The target was a beta-lactamase from Armatimonas: MSELFDKNFPGEGGGAVTVVGSHIARFGVGLDQRVVPCSTFKIVLAHLALEAKLVKGPDELWKFTGKKSGRKEWDRDLSLRTALETSAEWYFQQVARKLGAERLRAGVKKIGYGSGWSGKDPALAWHDGTITISPVEHVLLMQRLSAGTWPFPLELQNTVKKCLAYSVDSNVTLWGKTGSSGKGKDGRSLGWYVGAFSRQGETTAFAILRHAPGAIGPQVRERLVQRLTTPY

The starting binder was a 120-residue nanobody: QVQLVESGGGMVQPGGSLRLSCAASGFNVFIRDLSWVRRAPGKGPEWVSTIFPFRRSASYADSVKGRFTISRDNAKNTLYLQMNSLKPEDTALYYCATPEYDDDGEQMHWGQGTQVTVSS

Predicted complex (target, then binder):
Amino acid sequence: MSELFDKNFPGEGGGAVTVVGSHIARFGVGLDQRVVPCSTFKIVLAHLALEAKLVKGPDELWKFTGKKSGRKEWDRDLSLRTALETSAEWYFQQVARKLGAERLRAGVKKIGYGSGWSGKDPALAWHDGTITISPVEHVLLMQRLSAGTWPFPLELQNTVKKCLAYSVDSNVTLWGKTGSSGKGKDGRSLGWYVGAFSRQGETTAFAILRHAPGAIGPQVRERLVQRLTTPY
Amino acid sequence: QVQLVESGGGMVQPGGSLRLSCAASGFNVFIRDLSWVRRAPGKGPEWVSTIFPFRRSASYADSVKGRFTISRDNAKNTLYLQMNSLKPEDTALYYCATPEYDDDGEQMHWGQGTQVTVSS
Repeated sequence: MSELFDKNFPGEGGGAVTVVGSHIARFGVGLDQRVVPCSTFKIVLAHLALEAKLVKGPDELWKFTGKKSGRKEWDRDLSLRTALETSAEWYFQQVARKLGAERLRAGVKKIGYGSGWSGKDPALAWHDGTITISPVEHVLLMQRLSAGTWPFPLELQNTVKKCLAYSVDSNVTLWGKTGSSGKGKDGRSLGWYVGAFSRQGETTAFAILRHAPGAIGPQVRERLVQRLTTPY
Repeated sequence: QVQLVESGGGMVQPGGSLRLSCAASGFNVFIRDLSWVRRAPGKGPEWVSTIFPFRRSASYADSVKGRFTISRDNAKNTLYLQMNSLKPEDTALYYCATPEYDDDGEQMHWGQGTQVTVSS
């Protein structure tokens, strides 16, 4: 475990928290500071969408009818699975609108998600600073999701994890969600990657955050995956 | 450093098939978006297809759906484009492309391209 993570991972301005069983390990900086979850919040939205039966299952298509974003992976009909894979904004804004503020706030509360949600517009919740979470809080939620102990049916939790899951190689499985912010006034941005991986029969929950110039979720994910695999 | 080298282009008659390859080095092909983009003579770039990280799922331009298939071979670190039922309008220089992530963020990296010519 310590060989995968150290004080320099995932780069300047970053840190990671991991959980294996009851053991929590901390690496780097920023681990107790609440920040916006960015698109990592889509894990919550996916659970709430399935619970509320907004979709029949993870592969039901919703028709794209909105304004083109210019991102071809978003500007098409999407299912919950493909929206999670591409982190499609319009899909999750539609989930949030269909849930409404009351169900979103109640769902966040029953999960015990970070600060709770104090906002008014559910479609802005993961953008506008009205919900925040620290890496330490986030990893504990990922451990609970990995164990199937979120306050949802186990099959629902497994459906969401399958949408996020990857086989990294024959010995390593991984599920997770990236999150990215835009560039702030100080030139820094946020790059999140949260989830769990299994290697040699051991499951590690993780929350990884970089807060620095150029930080972005896919960068953080790539750095983890490189540590989990041999580069070519 | 990231390198992408395309091959497999050539001349083919309408209705024919070609398989393009993109050999990658400096990164693992399964951890990034990988795309094919084409440029016909005198025209700007046209996106053809993207395969997403870790996944079998892919997205295609409407003009190639049902005829082209993007894939990758992780063991050979290579991206492919299988092109069937080729038409003269598929004539173009075909590039593969991928984002590169560094401390300054995301930068796009391109290969040199391989020429596909579809004519009688």

The site took in helical target residues around E85 and from P218 to Q226, along with loops carrying K72, Y166, V168 and Y232. Residues are numbered sequentially along each chain, without an antibody numbering scheme. All structures and binding changes here came from computational prediction, and none was measured.

## Candidate 1: F54->D

The takeaway for F54->D was that predicted binding deteriorated. In the starting design, this CDR2 phenylalanine rested against target Y166 and R221. With aspartate, the binder could not be placed reliably. A negative charge might seem a natural partner for R221, but the result suggested that the broad, nonpolar ring mattered more.

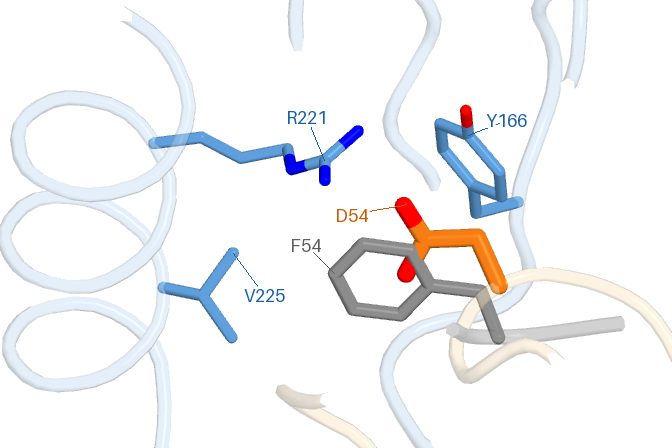
F54->D overlaid on the earlier pose near target Y166, R221 and V225, with the old side chain gray, the new one orange and target residues blue. Throughout, dashed lines are the polar contacts of just the one model drawn; the text follows the consensus of the predictions, so the two can differ.

## Candidate 2: N28->I/R32->Y/D102->S

With N28->I/R32->Y/D102->S, the binder likely ranked below the starting design. Originally, binder N28 lay against target Y232, R32 formed a salt bridge with target E222, and D102 made a backbone hydrogen bond to target Q219. The variant had no dependable pose. Losing the charge opposite E222 was one plausible cost, though any of the substitutions could have contributed.

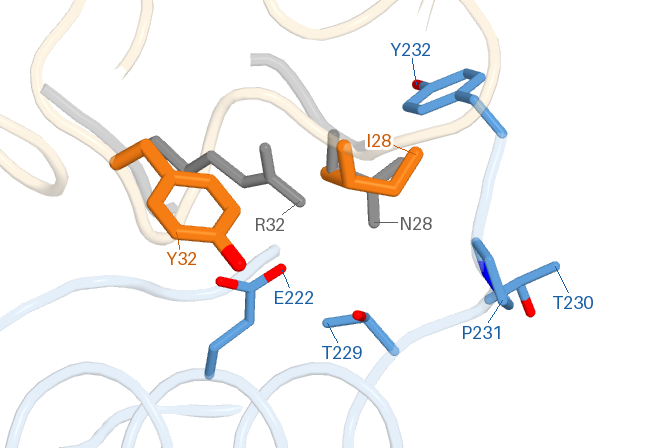
N28->I/R32->Y overlaid on the earlier pose, beside target E222, T229 and Y232.

## Candidate 3: E106->M

Next came E106->M, which lowered predicted affinity. This CDR3 glutamate had no persistent contact with the target, and the methionine variant's placement was uncertain, so the contacts did not explain the loss. The starting sequence remained the working design.

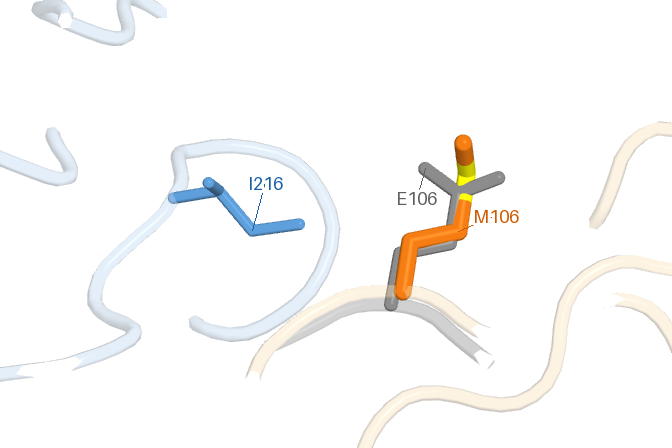
E106->M shown with target I216.

## Candidate 4: N28->K/F52->I/S57->T

According to the prediction, the N28->K/F52->I/S57->T variant bound far better than the working design, and it took over that role. In CDR1, the longer K28 kept the contact with target Y232 while adding hydrogen bonds to T229 and the backbone of T230.

In CDR2, F52 had leaned on target E73, whereas I52 sat against target E85. T57 hydrogen-bonded to that same glutamate, which serine had only grazed. Binder R55 also gained a hydrogen bond to the backbone of target A165. Better anchoring of both loops probably helped, but no single substitution could take the credit.

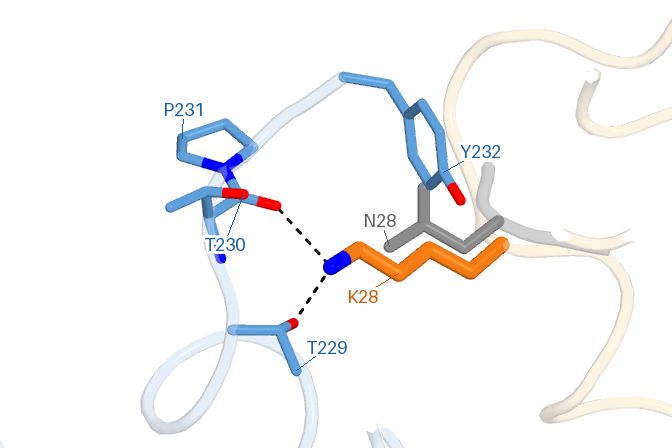
N28->K beside target T229, T230, P231 and Y232.

## Candidate 5: D102->T

With D102->T installed, the nanobody was predicted to be a superior binder, and the substitution was carried forward. In the working design, CDR3 residue D102 had only brushed target G214 and Q219. Threonine restored the backbone hydrogen bond to Q219, although binder K28 lost its bond to target T229. The neutral, branched side chain may have helped by settling the loop's backbone.

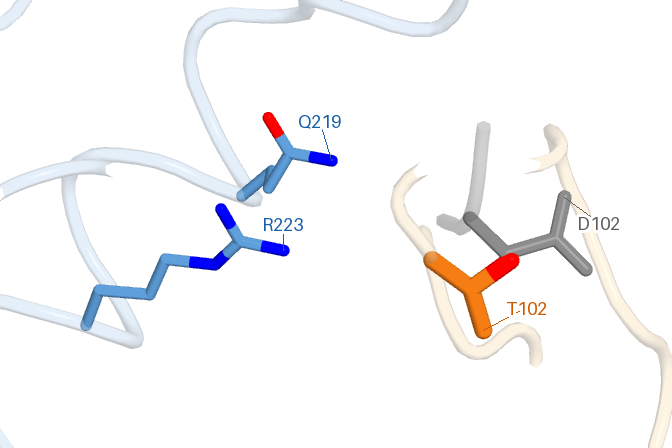
D102->T beside target Q219 and R223.

## Candidate 6: P53->A/R55->G

For P53->A/R55->G, the upshot was a large improvement in predicted binding, making this the new working design. Binder position 53 barely reached target R221 before or after. R55, however, had been busy: it lay against target E85 and Y166, formed a salt bridge with E85, and hydrogen-bonded to the backbones of C163 and A165. Glycine kept only a faint touch on E85 and Y166.

The gains appeared elsewhere, as binder F30 met target Y166 and binder F54 reached target V168 and V225. Removing a rigid proline and a bulky arginine together may have let these rings seat more closely, outweighing the lost polar contacts.

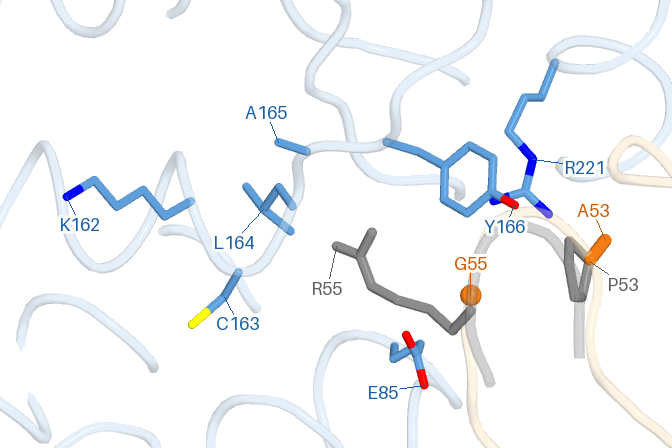
P53->A/R55->G with target E85, C163, A165, Y166 and R221.

## Candidate 7: R32->F/A58->T/Q107->K

Carrying R32->F/A58->T/Q107->K, the binder was expected to rank below the working design. F32 still touched target E222 but could not form arginine's salt bridge. Binder position 58 kept its backbone hydrogen bond to target R76, and position 107 had no lasting contact either way. The missing charge pair was the likeliest explanation, though it was not tested alone.

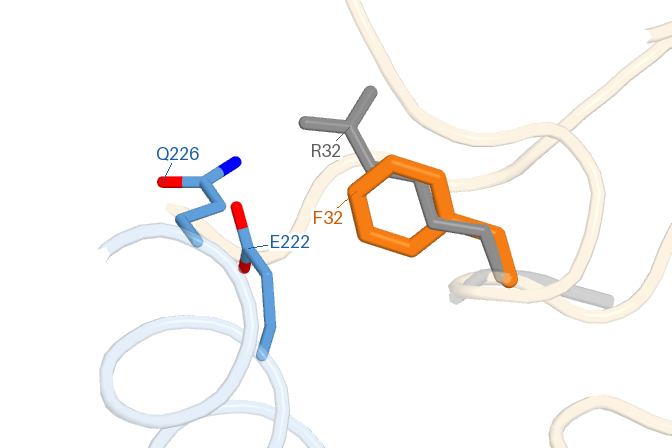
R32->F beside target E222 and Q226.

## Candidate 8: I31->V/G55->I/T57->R

In the case of I31->V/G55->I/T57->R, computed affinity fell sharply. V31 preserved the contacts with target E222 and V225, and I55 pressed against target E85 and Y166. R57 exchanged threonine's hydrogen bonds to E85 and contact with target T86 for a salt bridge to E85 and contact with target T82.

Meanwhile, binder F30, I52 and F54 lost touch with target Y166, E85 and V168, respectively. The larger CDR2 side chains seemed to make their own contacts at their neighbors' expense, partly reversing the packing gained in candidate 6.

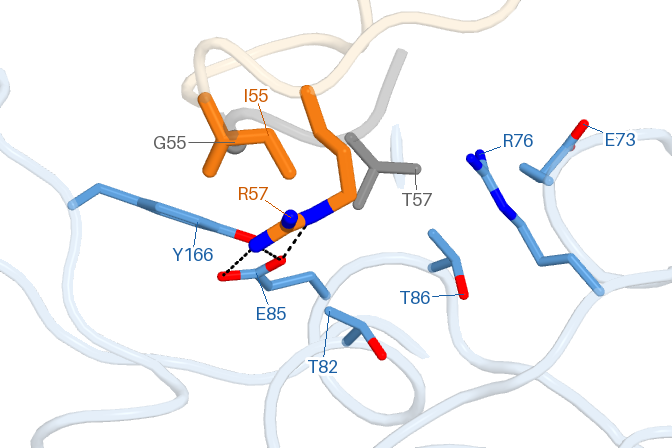
G55->I/T57->R with target T82, E85, T86 and Y166.

## Candidate 9: F30->E/F54->Y

The prediction had F30->E/F54->Y binding far worse than the working design, with no trustworthy pose. Both phenylalanines had covered target Y166, V168 and V225, and F54 also met R221. Burying a carboxylate or an extra hydroxyl on this largely nonpolar patch would probably be costly, but their effects could not be separated.

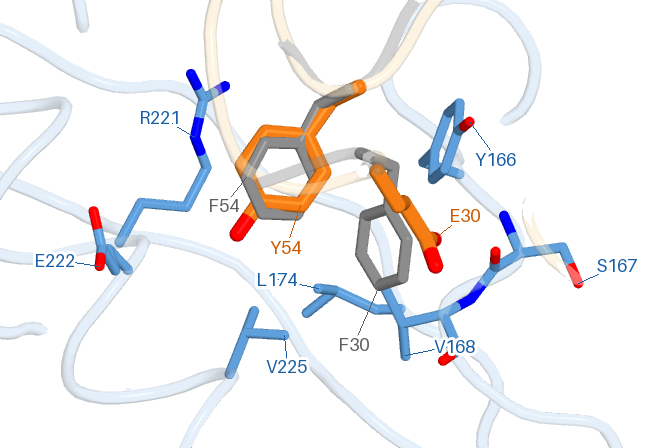
F30->E/F54->Y overlaid on the earlier pose, near target Y166, V168, R221 and V225.

## Candidate 10: F30->W/S59->N

With F30->W/S59->N in place, the model gave an inferior binder. W30 retained the contacts with target Y166, V168 and V225. N59 kept serine's contact with target K72, added E73 and hydrogen-bonded to R76. However, binder F54 slipped off target V168, and framework residue D62 lost its salt bridge with target K72. Accommodating the larger residues may have cost more than the new contacts returned.

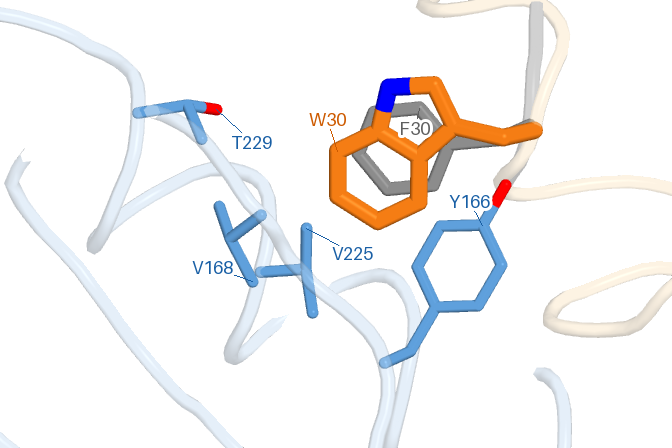
F30->W beside target Y166, V168, V225 and T229.

## Candidate 11: R32->Y/F54->L/E106->P

The verdict on R32->Y/F54->L/E106->P was a steep decline in predicted binding. Y32 replaced the salt bridge to target E222 with a hydrogen bond. The smaller L54 held on to target Y166 and R221 but no longer reached V168 or V225. Binder position 106 still made no stable contact, while Y101 lost its backbone hydrogen bond to target Q219, perhaps because proline altered CDR3. Each loop could have contributed to the drop.

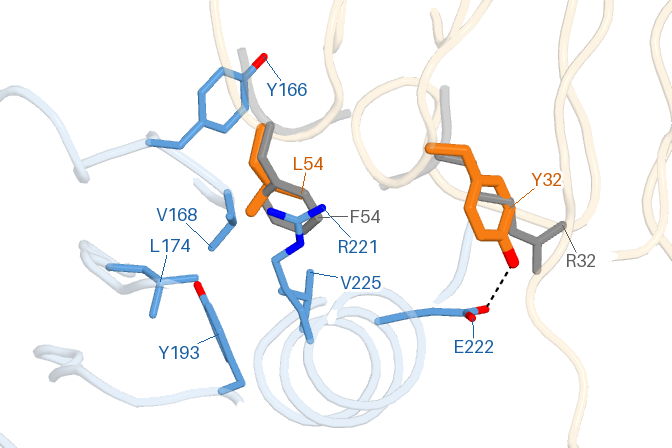
R32->Y/F54->L with target Y166, V168, R221, E222 and V225.

## Candidate 12: R32->G/R56->G

With R32->G/R56->G, the binder likely ranked far below the working design, and its position on the target was unresolved. R32 had paired with target E222, while R56 had made a backbone hydrogen bond to target E85. Glycine can still make backbone bonds, so the loss may have reflected the missing salt bridge, looser loops, or both.

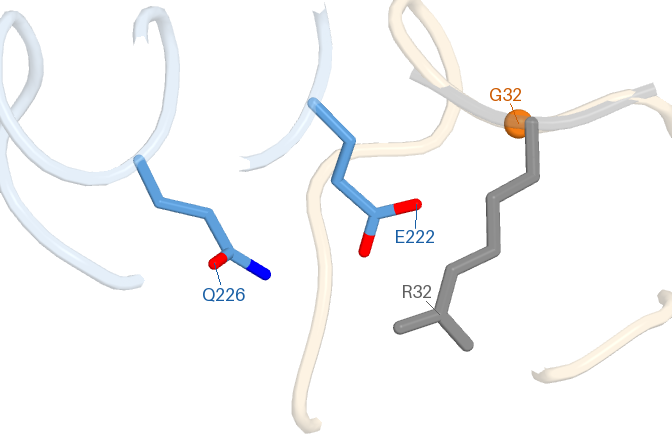
R32->G overlaid on the earlier pose, beside target E222 and Q226.

## Candidate 13: F30->G/F54->L/T102->N

Then came F30->G/F54->L/T102->N, for which modelled affinity was greatly lowered. G30 only skimmed target Y166, and L54 again missed target V168 and V225. N102 kept the backbone hydrogen bond to target Q219. Elsewhere, binder R56, D62 and R72 lost polar links to target E85, K72 and Y166, respectively, suggesting that thinning the aromatic cluster unsettled the wider interface.

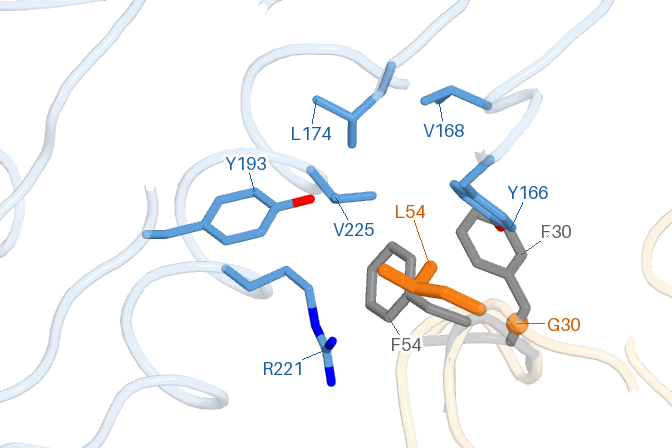
F30->G/F54->L with target Y166, V168, R221 and V225.

## Candidate 14: I31->E/D103->Q

By the prediction, the I31->E/D103->Q variant bound much worse than the working design, and no reliable pose emerged. I31 had nestled against target E222 and V225, so glutamate there risked charge repulsion. D103 had formed salt bridges with target R210 and R223, which neutral glutamine could not reproduce. Either mismatch could have been responsible.

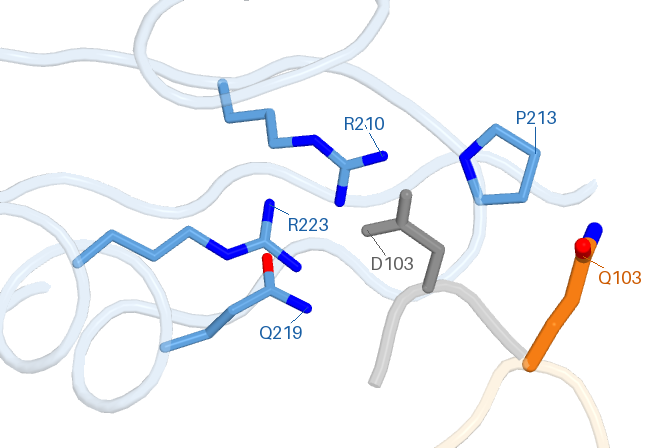
D103->Q overlaid on the earlier pose, near target R210, Q219 and R223.

## Candidate 15: I31->L/F54->N/S59->G

Once I31->L/F54->N/S59->G was installed, the nanobody was expected to be a far inferior binder. L31 added target Q226 to the existing contacts with E222 and V225, but polar N54 retained only target Y166, and G59 let go of target K72. The pose shifted too. Binder A53 met target Y166, while F30 traded its packing against Y166 and V168 for contact with target T229 and a backbone hydrogen bond to Y166. Binder R56 lost its bond to target E85. Removing the F54 ring may have prompted this rearrangement.

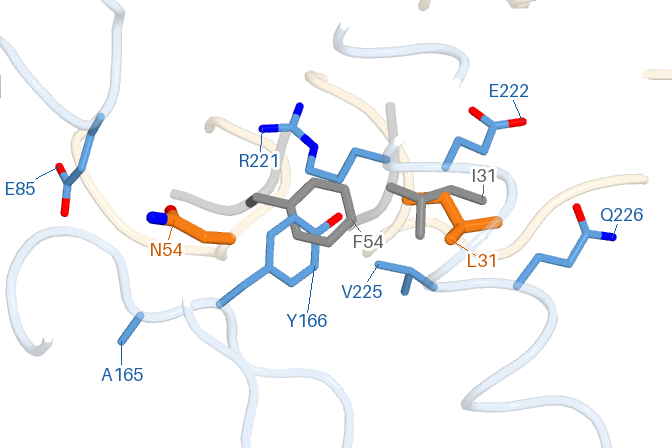
I31->L/F54->N with target Y166, R221, E222, V225 and Q226.

## What the predictions favored

The best design overall was candidate 6, carrying N28->K/F52->I/P53->A/R55->G/S57->T/D102->T. Its interface was modelled with confidence, and its predicted binding was far better than the starting design's.

Its sequence was: QVQLVESGGGMVQPGGSLRLSCAASGFKVFIRDLSWVRRAPGKGPEWVSTIIAFGRTASYADSVKGRFTISRDNAKNTLYLQMNSLKPEDTALYYCATPEYTDDGEQMHWGQGTQVTVSS

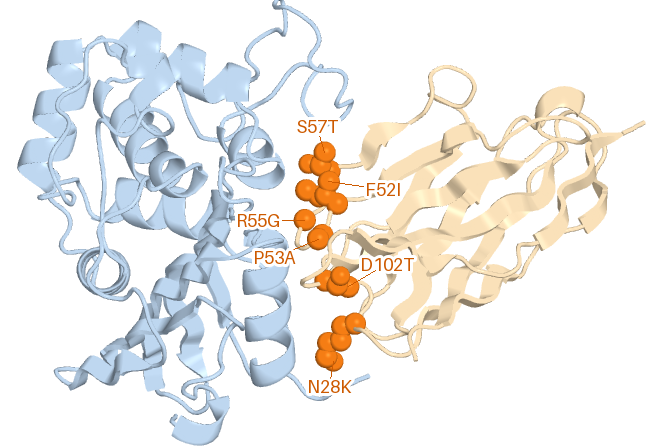
The final complex, with the target pale blue, the binder pale orange and side chains that differ from the start as orange spheres.

The predictions favored a hydrophobic center, with binder F30 and F54 covering target Y166, V168 and V225, and I31 alongside. Around it, they favored matched charges: binder R32 facing target E222, D103 facing target R210 and R223, and D62 facing target K72. The best design also used I52 and a hydrogen-bonding T57 at target E85, K28 at target T230, and Y101 and T102 at target Q219, with small residues at 53 and 55 apparently leaving the rings room to settle.

The changes to avoid were shrinking the phenylalanines or making them polar, neutralizing those charge pairs, and crowding CDR2. Only F54->D, E106->M and D102->T were tested alone, so most of these preferences were inferred from combinations, and E106->M showed that even a residue without steady contacts could matter. Above all, the predictions favored keeping the aromatic pair seated over collecting new contacts around it.